The target is the small ribosomal subunit protein uS8c: MVRVSVLNDALKSMYNAEKRGKRQVMIRPSSKVIIKFLIVMQRHGYIGEFEYVDDHRAGKIVVELNGRLNKCGVISPRFDVGVKEIEGWTARLLPSRQFGYIVLTTSAGIMDHEEARRKNVGGKVLGFFY

The starting binder is a nanobody, numbered sequentially along its chain: QVQLVESGGALVQPGGSLRLSCAASGFTSSIDLMRWYRQAPGKEREWVAAIDWRGDATTYEDSVKGRFTISRDDARNTVYLQMNSLKPEDTAVYYCAAVTPKPRRGSIVISYSRHWGQGTQVTVSS

Predicted complex (target, then binder):
Amino acid sequence: MVRVSVLNDALKSMYNAEKRGKRQVMIRPSSKVIIKFLIVMQRHGYIGEFEYVDDHRAGKIVVELNGRLNKCGVISPRFDVGVKEIEGWTARLLPSRQFGYIVLTTSAGIMDHEEARRKNVGGKVLGFFY
Amino acid sequence: QVQLVESGGALVQPGGSLRLSCAASGFTSSIDLMRWYRQAPGKEREWVAAIDWRGDATTYEDSVKGRFTISRDDARNTVYLQMNSLKPEDTAVYYCAAVTPKPRRGSIVISYSRHWGQGTQVTVSS
């Protein structure tokens, strides 16, 4: 519960900063889930570099924004999604099949829906970005 | 030298129409996304519309949906913003921005840079 709220706040902060054309945004507090979500976004070029800053508390993350991100958000509750159900979720959440990503938490880790399909794993829906 | 030049800003009456242009030049890599932003006096900049070559997709801010249309002319390397049913609250300096691949440093991670134009003034007033 608390971790979902923290991820939601992080993604809202990023979306709002990108809507204003900011060069960067600070996310506070950090979490492992947030960092893993950011790694997926970075791999696809939706954000630039990010840096974890140890403030001897829950930590901070500074994220470079590059104008690529159109929207991101958390899906609540975290619905169970089997591999065969991924296609339906992409049709519902994303603007098109070739545009954007759904992020899942699976037994093999946090990954996008394309990786989940390739690894033939299901999991729970965390969120999306495009 | 990378350059974005906005044009087409003018004074118009409420209910009027304008077409803004953003001509891109000097880019050595492809442009993956172009976006219009606007900034009204005393307010923060906000995005308006985007066109994304990767997914051939357009997106719009809620307040302009149905009134504004973003389009592109690949032959002229130009993006347009057709603005219809203009309202006084649309008064702002309009900026275009281009998103292009960022030069790599041996990284396997895809990265991008954002480039800004100088802006064109749109005023909607009686």
């Amino acid at each position: 519960m608390v971790r979902v709220s923290v991820l939601n706040d992080a993604l809202k902060s990023m979306y709002n900063a990108e809507k204003r054309g900011k060069r960067q945004v600070m996310i506070r507090p950090s979490s492992k889930v947030i960092i893993k979500f950011l790694i997926v976004m970075q791999r696809h070029g939706y954000i630039g570099e990010f840096e974890y800053v140890d403030d001897h508390r829950a930590g901070k993350i500074v994220v470079e924004l590059n104008g690529r991100l159109n929207k991101c958000g958390v899906i609540s509750p975290r619905f169970d999604v089997g591999v065969k159900e991924i296609e339906g979720w992409t049709a519902r959440l994303l603007p098109s099949r070739q545009f954007g990503y759904i992020v899942l938490t699976t037994s093999a880790g946090i990954m996008d829906h394309e990786e989940a399909r390739r690894k033939n794993v299901g999991g729970k829906v965390l969120g999306f970005f495009y | 030298q990378v350059q974005l030049v906005e044009s087409g800003g003018a004074l118009v009456q409420p209910g009027g129409s304008l077409r803004l242009s953003c001509a891109a030049s000097g880019f050595t890599s492809s442009i993956d996304l172009m976006r219009w932003y606007r900034q009204a006096p005393g307010k923060e900049r906000e995005w308006v519309a985007a066109i994304d070559w990767r997914g051939d997709a357009t997106t719009y801010e809620d307040s302009v949906k149905g009134r504004f249309t973003i389009s592109r002319d690949d032959a002229r390397n130009t993006v347009y913003l057709q603005m219809n049913s203009l309202k006084p609250e649309d008064t702002a300096v309009y900026y275009c921005a281009a998103v292009t691949p960022k030069p790599r440093r041996g990284s396997i991670v895809i990265s991008y840079s954002r480039h800004w134009g100088q802006g064109t003034q749109v005023t909607v007033s009686s």

All structures and effects on binding described here are computational predictions, not measurements.

Trial 1 makes two mutations in the starting binder, A57V in CDR2 and I110P in CDR3, and the result is expected to be a stronger binder. A57 rests against target F99, and the larger valine reaches target P95 as well. Proline keeps the isoleucine's contact with target G45 and adds target R43. Meanwhile, the salt bridge to target R68 passes from binder D52 to D32. Wider packing or a stiffer CDR3 could explain the gain, and this design becomes the running best.

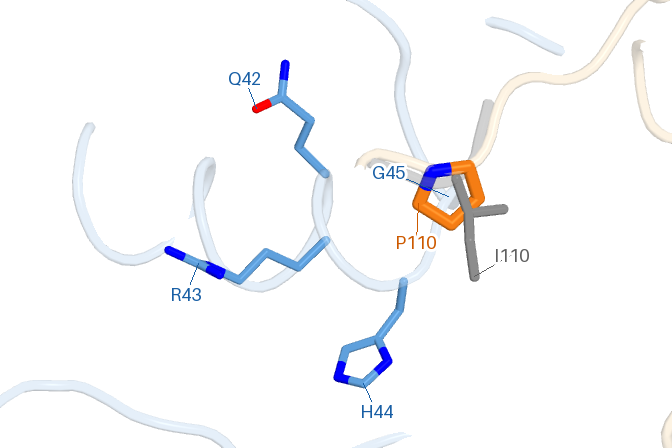
Binder mutation I110P, with the old side chain in gray, the new one in orange and target Q42, R43, H44 and G45 in blue. Here and below, any dashes link polar atoms that lie close in one sampled model; the text goes by what most predictions agree on, which may be fewer bonds.

Trial 2 adds D56G and T59L, both in CDR2. A stronger binder is expected, and both mutations are carried forward. Position 56 has no stable contact with the target before or after. T59 only grazes target N70, whereas leucine packs against target N70 and Y130, and binder D52 regains its salt bridge to target R68. A nonpolar side chain suits the face of an aromatic ring, so leucine is the likelier contributor, though the two mutations are not separated here.

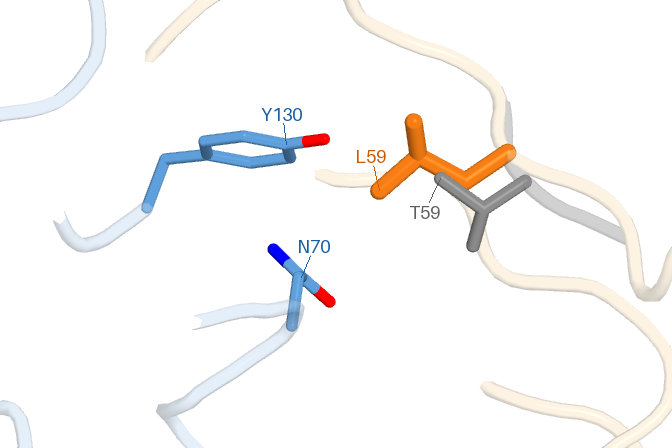
Binder mutation T59L beside target N70 and Y130.

Trial 3 pairs V57M in CDR2 with S113Y in CDR3, and predicted binding is about the same. Methionine keeps the valine's contacts with target P95 and F99 and extends to target Y130, but binder L59 loses its own contact with that ring. This may amount to trading one contact for another. Tyrosine at 113, like serine, only brushes target N66. Neither mutation is kept.

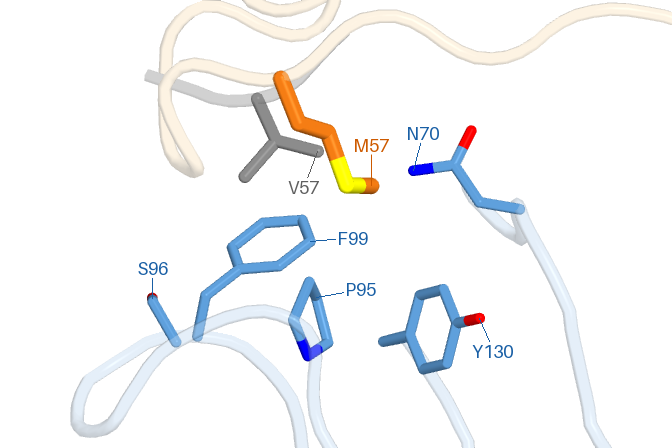
Binder mutation V57M near target P95, F99 and Y130.

Trial 4 combines G55I and V57P in CDR2 with V99Y and S113E in CDR3. This variant is expected to be a much weaker binder and is dropped. In the running best, V57 lies against target P95 and F99, and binder V99 against target G67 and R68, while G55 and S113 make only glancing contact. The variant cannot be placed reliably on the target, so its contacts are unknown. Crowding by tyrosine or a distorted CDR2 backbone is a possible cause.

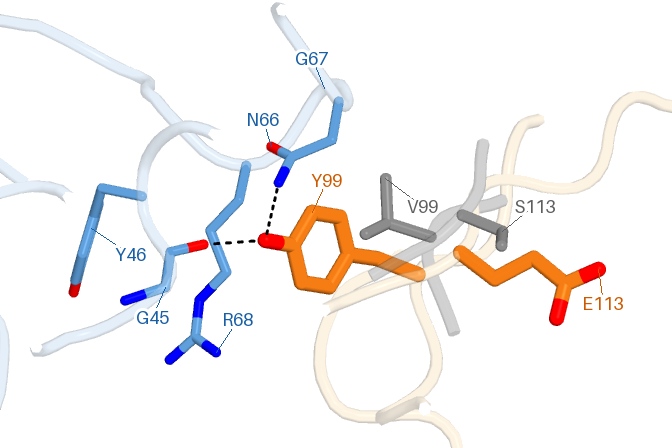
Binder mutations V99Y and S113E with target G45, N66, G67 and R68.

Trial 5 introduces V57Y in CDR2 and V99Q, Y112D and R114L in CDR3. The expectation is a far weaker binder, so the running best stands. No dependable complex emerges, but the old contacts suggest what is at stake. Binder R114 forms a salt bridge with target E18 and hydrogen bonds to the backbone of target G21 and K22, none of which a leucine side chain can do. Y112D also removes a ring that lies against target G45, N66 and R68.

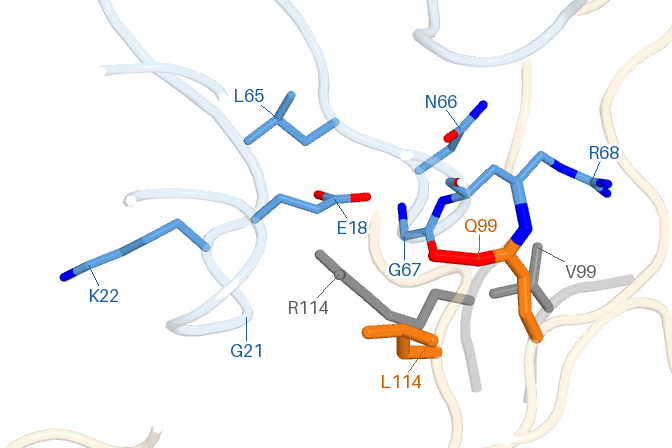
Binder mutations R114L and V99Q among target E18, G21, K22, G67 and R68.

Trial 6 brings L33F in CDR1, W53L in CDR2, and V109I and S113E in CDR3. It is expected to be a stronger binder and becomes the running best. The mutated positions keep their partners: 33 meets target R68, 109 meets target R43, 113 skims target N66, and 53 has no lasting contact. Elsewhere, binder L59 spreads onto target P95 and F99, while binder D52 gives up its polar bonds to target R68 and N70. Better nonpolar packing may outweigh those losses, but no single mutation can take the credit.

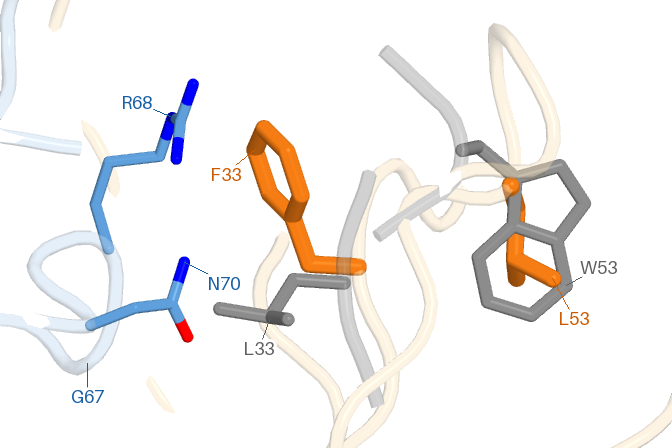
Binder mutations L33F and W53L with target G67, R68 and N70.

Trial 7 makes L59T in CDR2 and V99H in CDR3, and a much weaker binder is expected. Threonine still touches target P95 and Y130 but lets go of target N70 and F99. Histidine sits against target G67 as valine does, yet binder Y37 loses target G21, and binder R114 loses its hydrogen bond to target K22. The larger ring may disturb its neighbours. A new salt bridge from binder E61 to target K19 does not appear to compensate, and the pair is discarded.

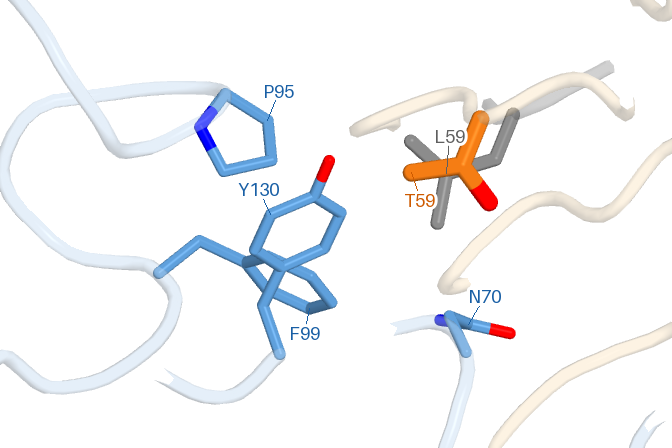
Binder mutation L59T facing target N70, P95, F99 and Y130.

Trial 8, with G56N in CDR2 and V99F in CDR3, is also expected to be a far weaker binder and is set aside. Position 56 still forms no stable contact. Phenylalanine stays on target G67, but binder Y37 again loses target G21, and binder R114 loses its salt bridge to target E18. Two different rings at binder position 99 now accompany similar disruption, which suggests that there is little spare room against the target backbone here.

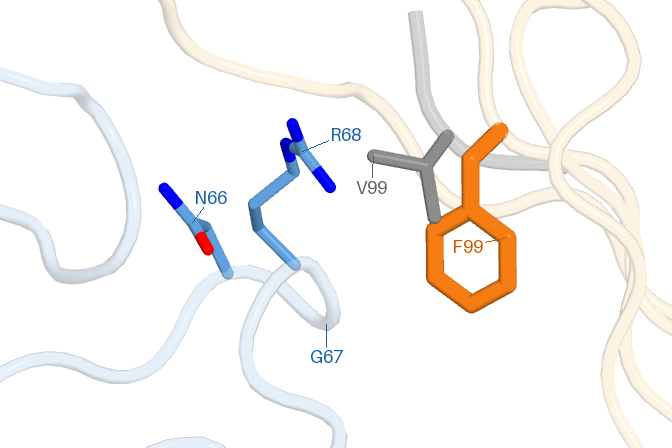
Binder mutation V99F next to target N66, G67 and R68.

Trial 9 restores two starting residues through L59T and P110I. Predicted binding falls sharply, and the running best is unchanged. Where leucine covers target N70, P95, F99 and Y130, threonine only grazes N70 and Y130. Position 110 shifts from target H44 to G45, and neighbouring binder I109 comes away from target R43. Two separate patches are altered, so either mutation or both could be responsible.

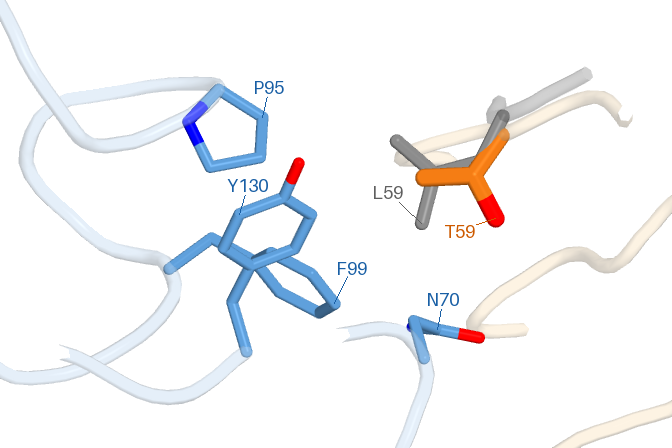
Binder mutation L59T with target N70, P95, F99 and Y130.

Trial 10 makes two mutations that preserve charge, D52E in CDR2 and R114K in CDR3. The result is expected to be a much weaker binder and is not kept. Glutamate touches target F99 just as aspartate does. Lysine, however, makes only faint contact with target E18, G21, N66 and G67, without the arginine's salt bridge or backbone hydrogen bonds. Positive charge alone seems insufficient here, probably because arginine's flat guanidinium group can donate hydrogen bonds across a wider span than lysine's single amine.

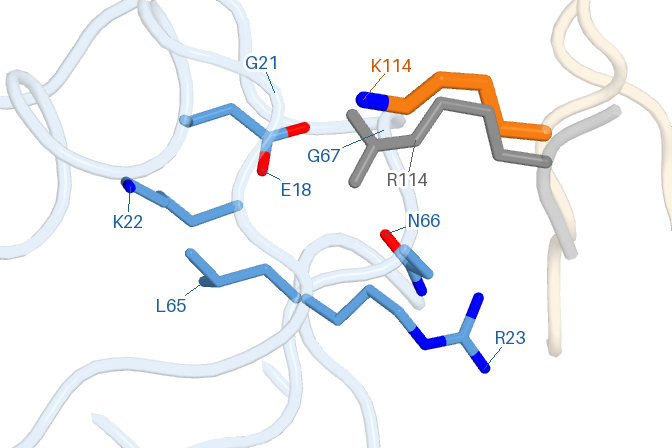
Binder mutation R114K among target E18, G21, K22, N66 and G67.

Trial 11 changes CDR2 with R54K and L59T, giving what is expected to be a far weaker binder. Binder R54 sits near the like charge of target R68, and lysine makes no regular contact, which in principle should ease repulsion. Threonine retains only target Y130 from the leucine's patch. The lost packing is the more plausible cause of the drop, and neither mutation goes forward.

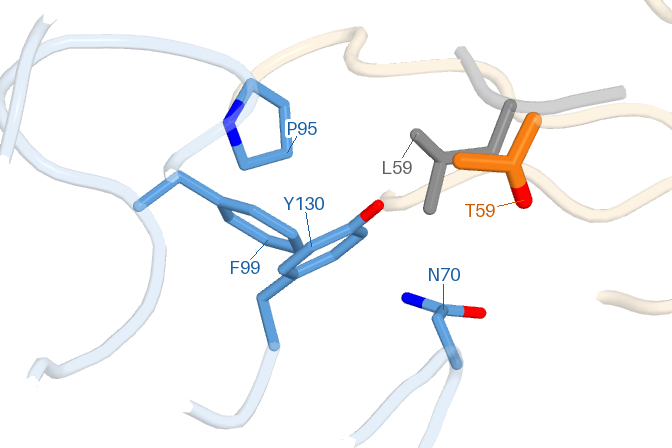
Binder mutation L59T near target N70, P95, F99 and Y130.

Trial 12 applies G56D, V57A and L59T in CDR2 along with P103R in CDR3. A much weaker binder is expected, so the running best holds. Positions 56 and 103 have no settled target partner in either design, and alanine at 57 keeps the contact with target F99. The clearest loss is again at 59, where threonine touches only target F99. Binder R35 gains a salt bridge to target E18, apparently too little to make up the difference.

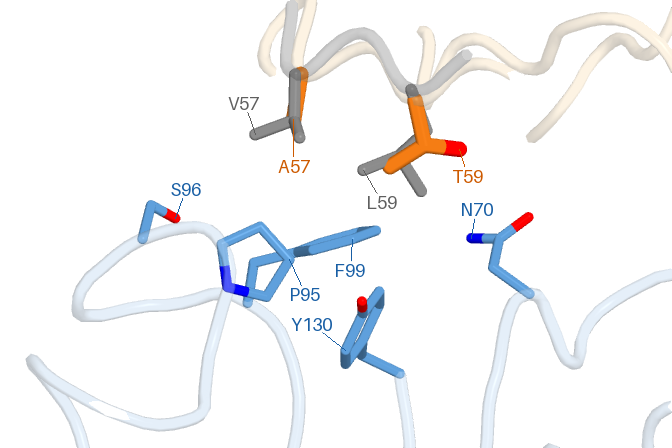
Binder mutations L59T and V57A with target N70, P95, F99 and Y130.

Trial 13 tries F33W in CDR1 and V57F in CDR2. This design is expected to be a far weaker binder and is rejected. Both new rings reach more of the target: tryptophan adds target N70 and F99 to R68, and phenylalanine adds target P95 to F99. However, binder L59 loses target P95 and F99, and binder D52 loses target F99. The rings seem to displace their neighbours, a reminder that a residue's new contacts can come at the cost of existing ones.

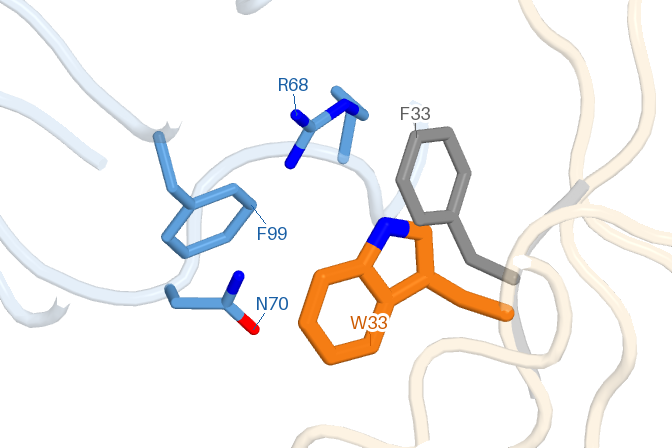
Binder mutation F33W beside target R68, N70 and F99.

Trial 14 joins F33W in CDR1 to I109L, P110T and R114E in CDR3, and predicted binding is much weaker. The original residues at 33, 109 and 110 touch target R68, R43 and H44, respectively, but the variant's placement is too uncertain to show what replaces those contacts. R114E puts a negative charge where arginine pairs with target E18, making repulsion a reasonable suspect among the four mutations. None is retained.

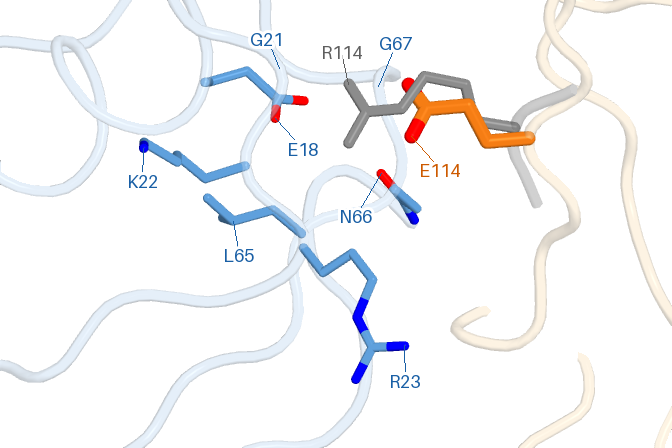
Binder mutation R114E, overlaid on the earlier design's pose, with target E18, G21, K22, N66 and G67.

Trial 15 replaces two arginines, with R35M in CDR1 and R114A in CDR3. The variant is expected to be a far weaker binder and is dropped. Binder R35 hydrogen bonds to target N70 and the backbone of target G67, while binder R114 bonds to target E18, G21 and K22. Neither new side chain can make such bonds, which may explain why no convincing bound arrangement is found.

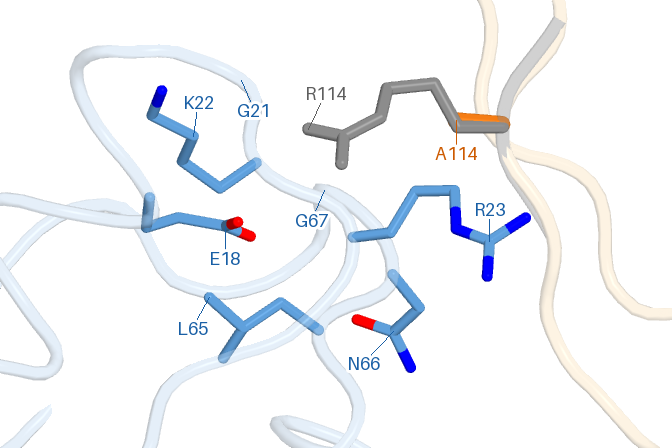
Binder mutation R114A, overlaid on the earlier design's pose, near target E18, G21, K22, N66 and G67.

Trial 16 spans all three CDRs with F33Y, R54K, L59T and P110I. The prediction is a much weaker binder, leaving the running best in place. Tyrosine adds a hydrogen bond to target R68, and lysine avoids the close approach of like charges there. Against this, T59 holds only target Y130, position 110 moves from target H44 to G45, and binder I109 loses target R43. The polar gains seem unable to rescue the packing losses also seen in trial 9.

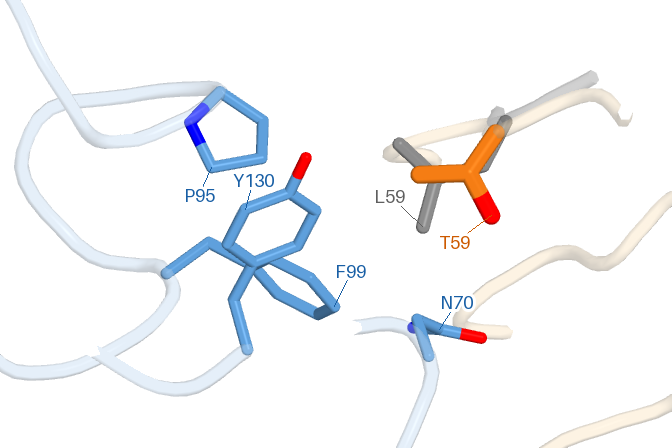
Binder mutation L59T alongside target N70, P95, F99 and Y130.

Trial 17 combines D52S in CDR2 with P110E, Y112W and R114H in CDR3. It is expected to be a far weaker binder and is not adopted. Beforehand, D52 touches target F99, P110 touches target H44, and Y112 lies against target N66 and R68. Afterwards there is no trustworthy complex to inspect. Histidine is shorter than arginine and mostly uncharged, so it probably cannot sustain the bonds made at 114, though the other mutations may contribute.

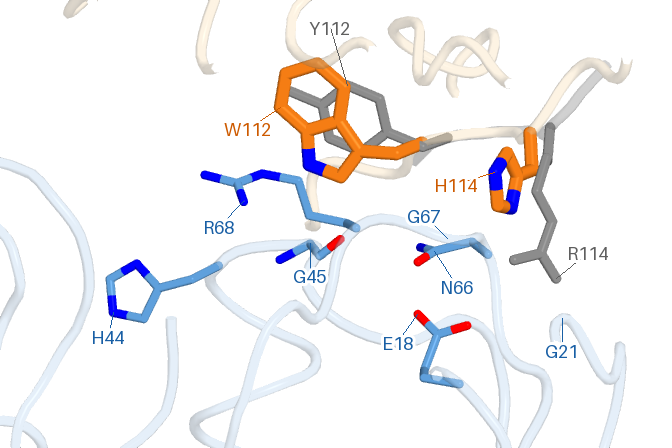
Binder mutations R114H and Y112W with target E18, G21, G45, N66 and R68.

The best design overall comes from trial 6 and carries L33F, W53L, D56G, A57V, T59L, V109I, I110P and S113E. Its interface is predicted with confidence, and it is expected to be a much stronger binder than the starting design.

Its sequence is: QVQLVESGGALVQPGGSLRLSCAASGFTSSIDFMRWYRQAPGKEREWVAAIDLRGGVTLYEDSVKGRFTISRDDARNTVYLQMNSLKPEDTAVYYCAAVTPKPRRGSIIPSYERHWGQGTQVTVSS

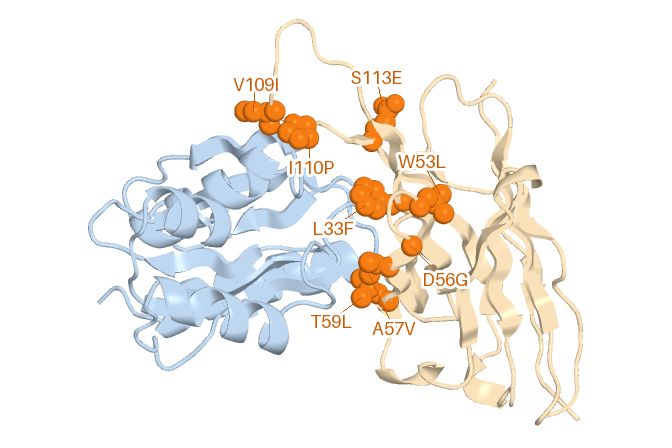
The whole final complex, with the target in pale blue, the binder in pale orange and side chains that differ from the start as orange spheres.

Against this target, the predictions favor a polar core flanked by well-fitted nonpolar packing. The core is binder R114, which pairs with target E18 and bonds to the backbone of target G21 and K22, together with binder R35, which bonds to target G67 and N70. The binder's framework supports it, with Y37 and W116 on target G21, W47 on target K19, and E44 paired with target K22, although no trial varies these positions.

For packing, the predictions favor leucine at binder position 59, covering target N70, P95, F99 and Y130, with a moderately sized nonpolar residue such as valine or methionine at 57. They also favor a compact valine at binder position 99 against target G67, and binder I109 and P110 against target R43 and H44. The aromatic rings of binder F33 and Y112 both rest on target R68.

The changes to avoid are replacing binder R114, even with lysine, returning 59 to threonine, enlarging 99, and placing bulkier rings at 33 and 57 together. Because every trial changes several residues, these preferences are inferences, best supported at binder positions 114, 59 and 99, where large predicted losses recur with different accompanying mutations.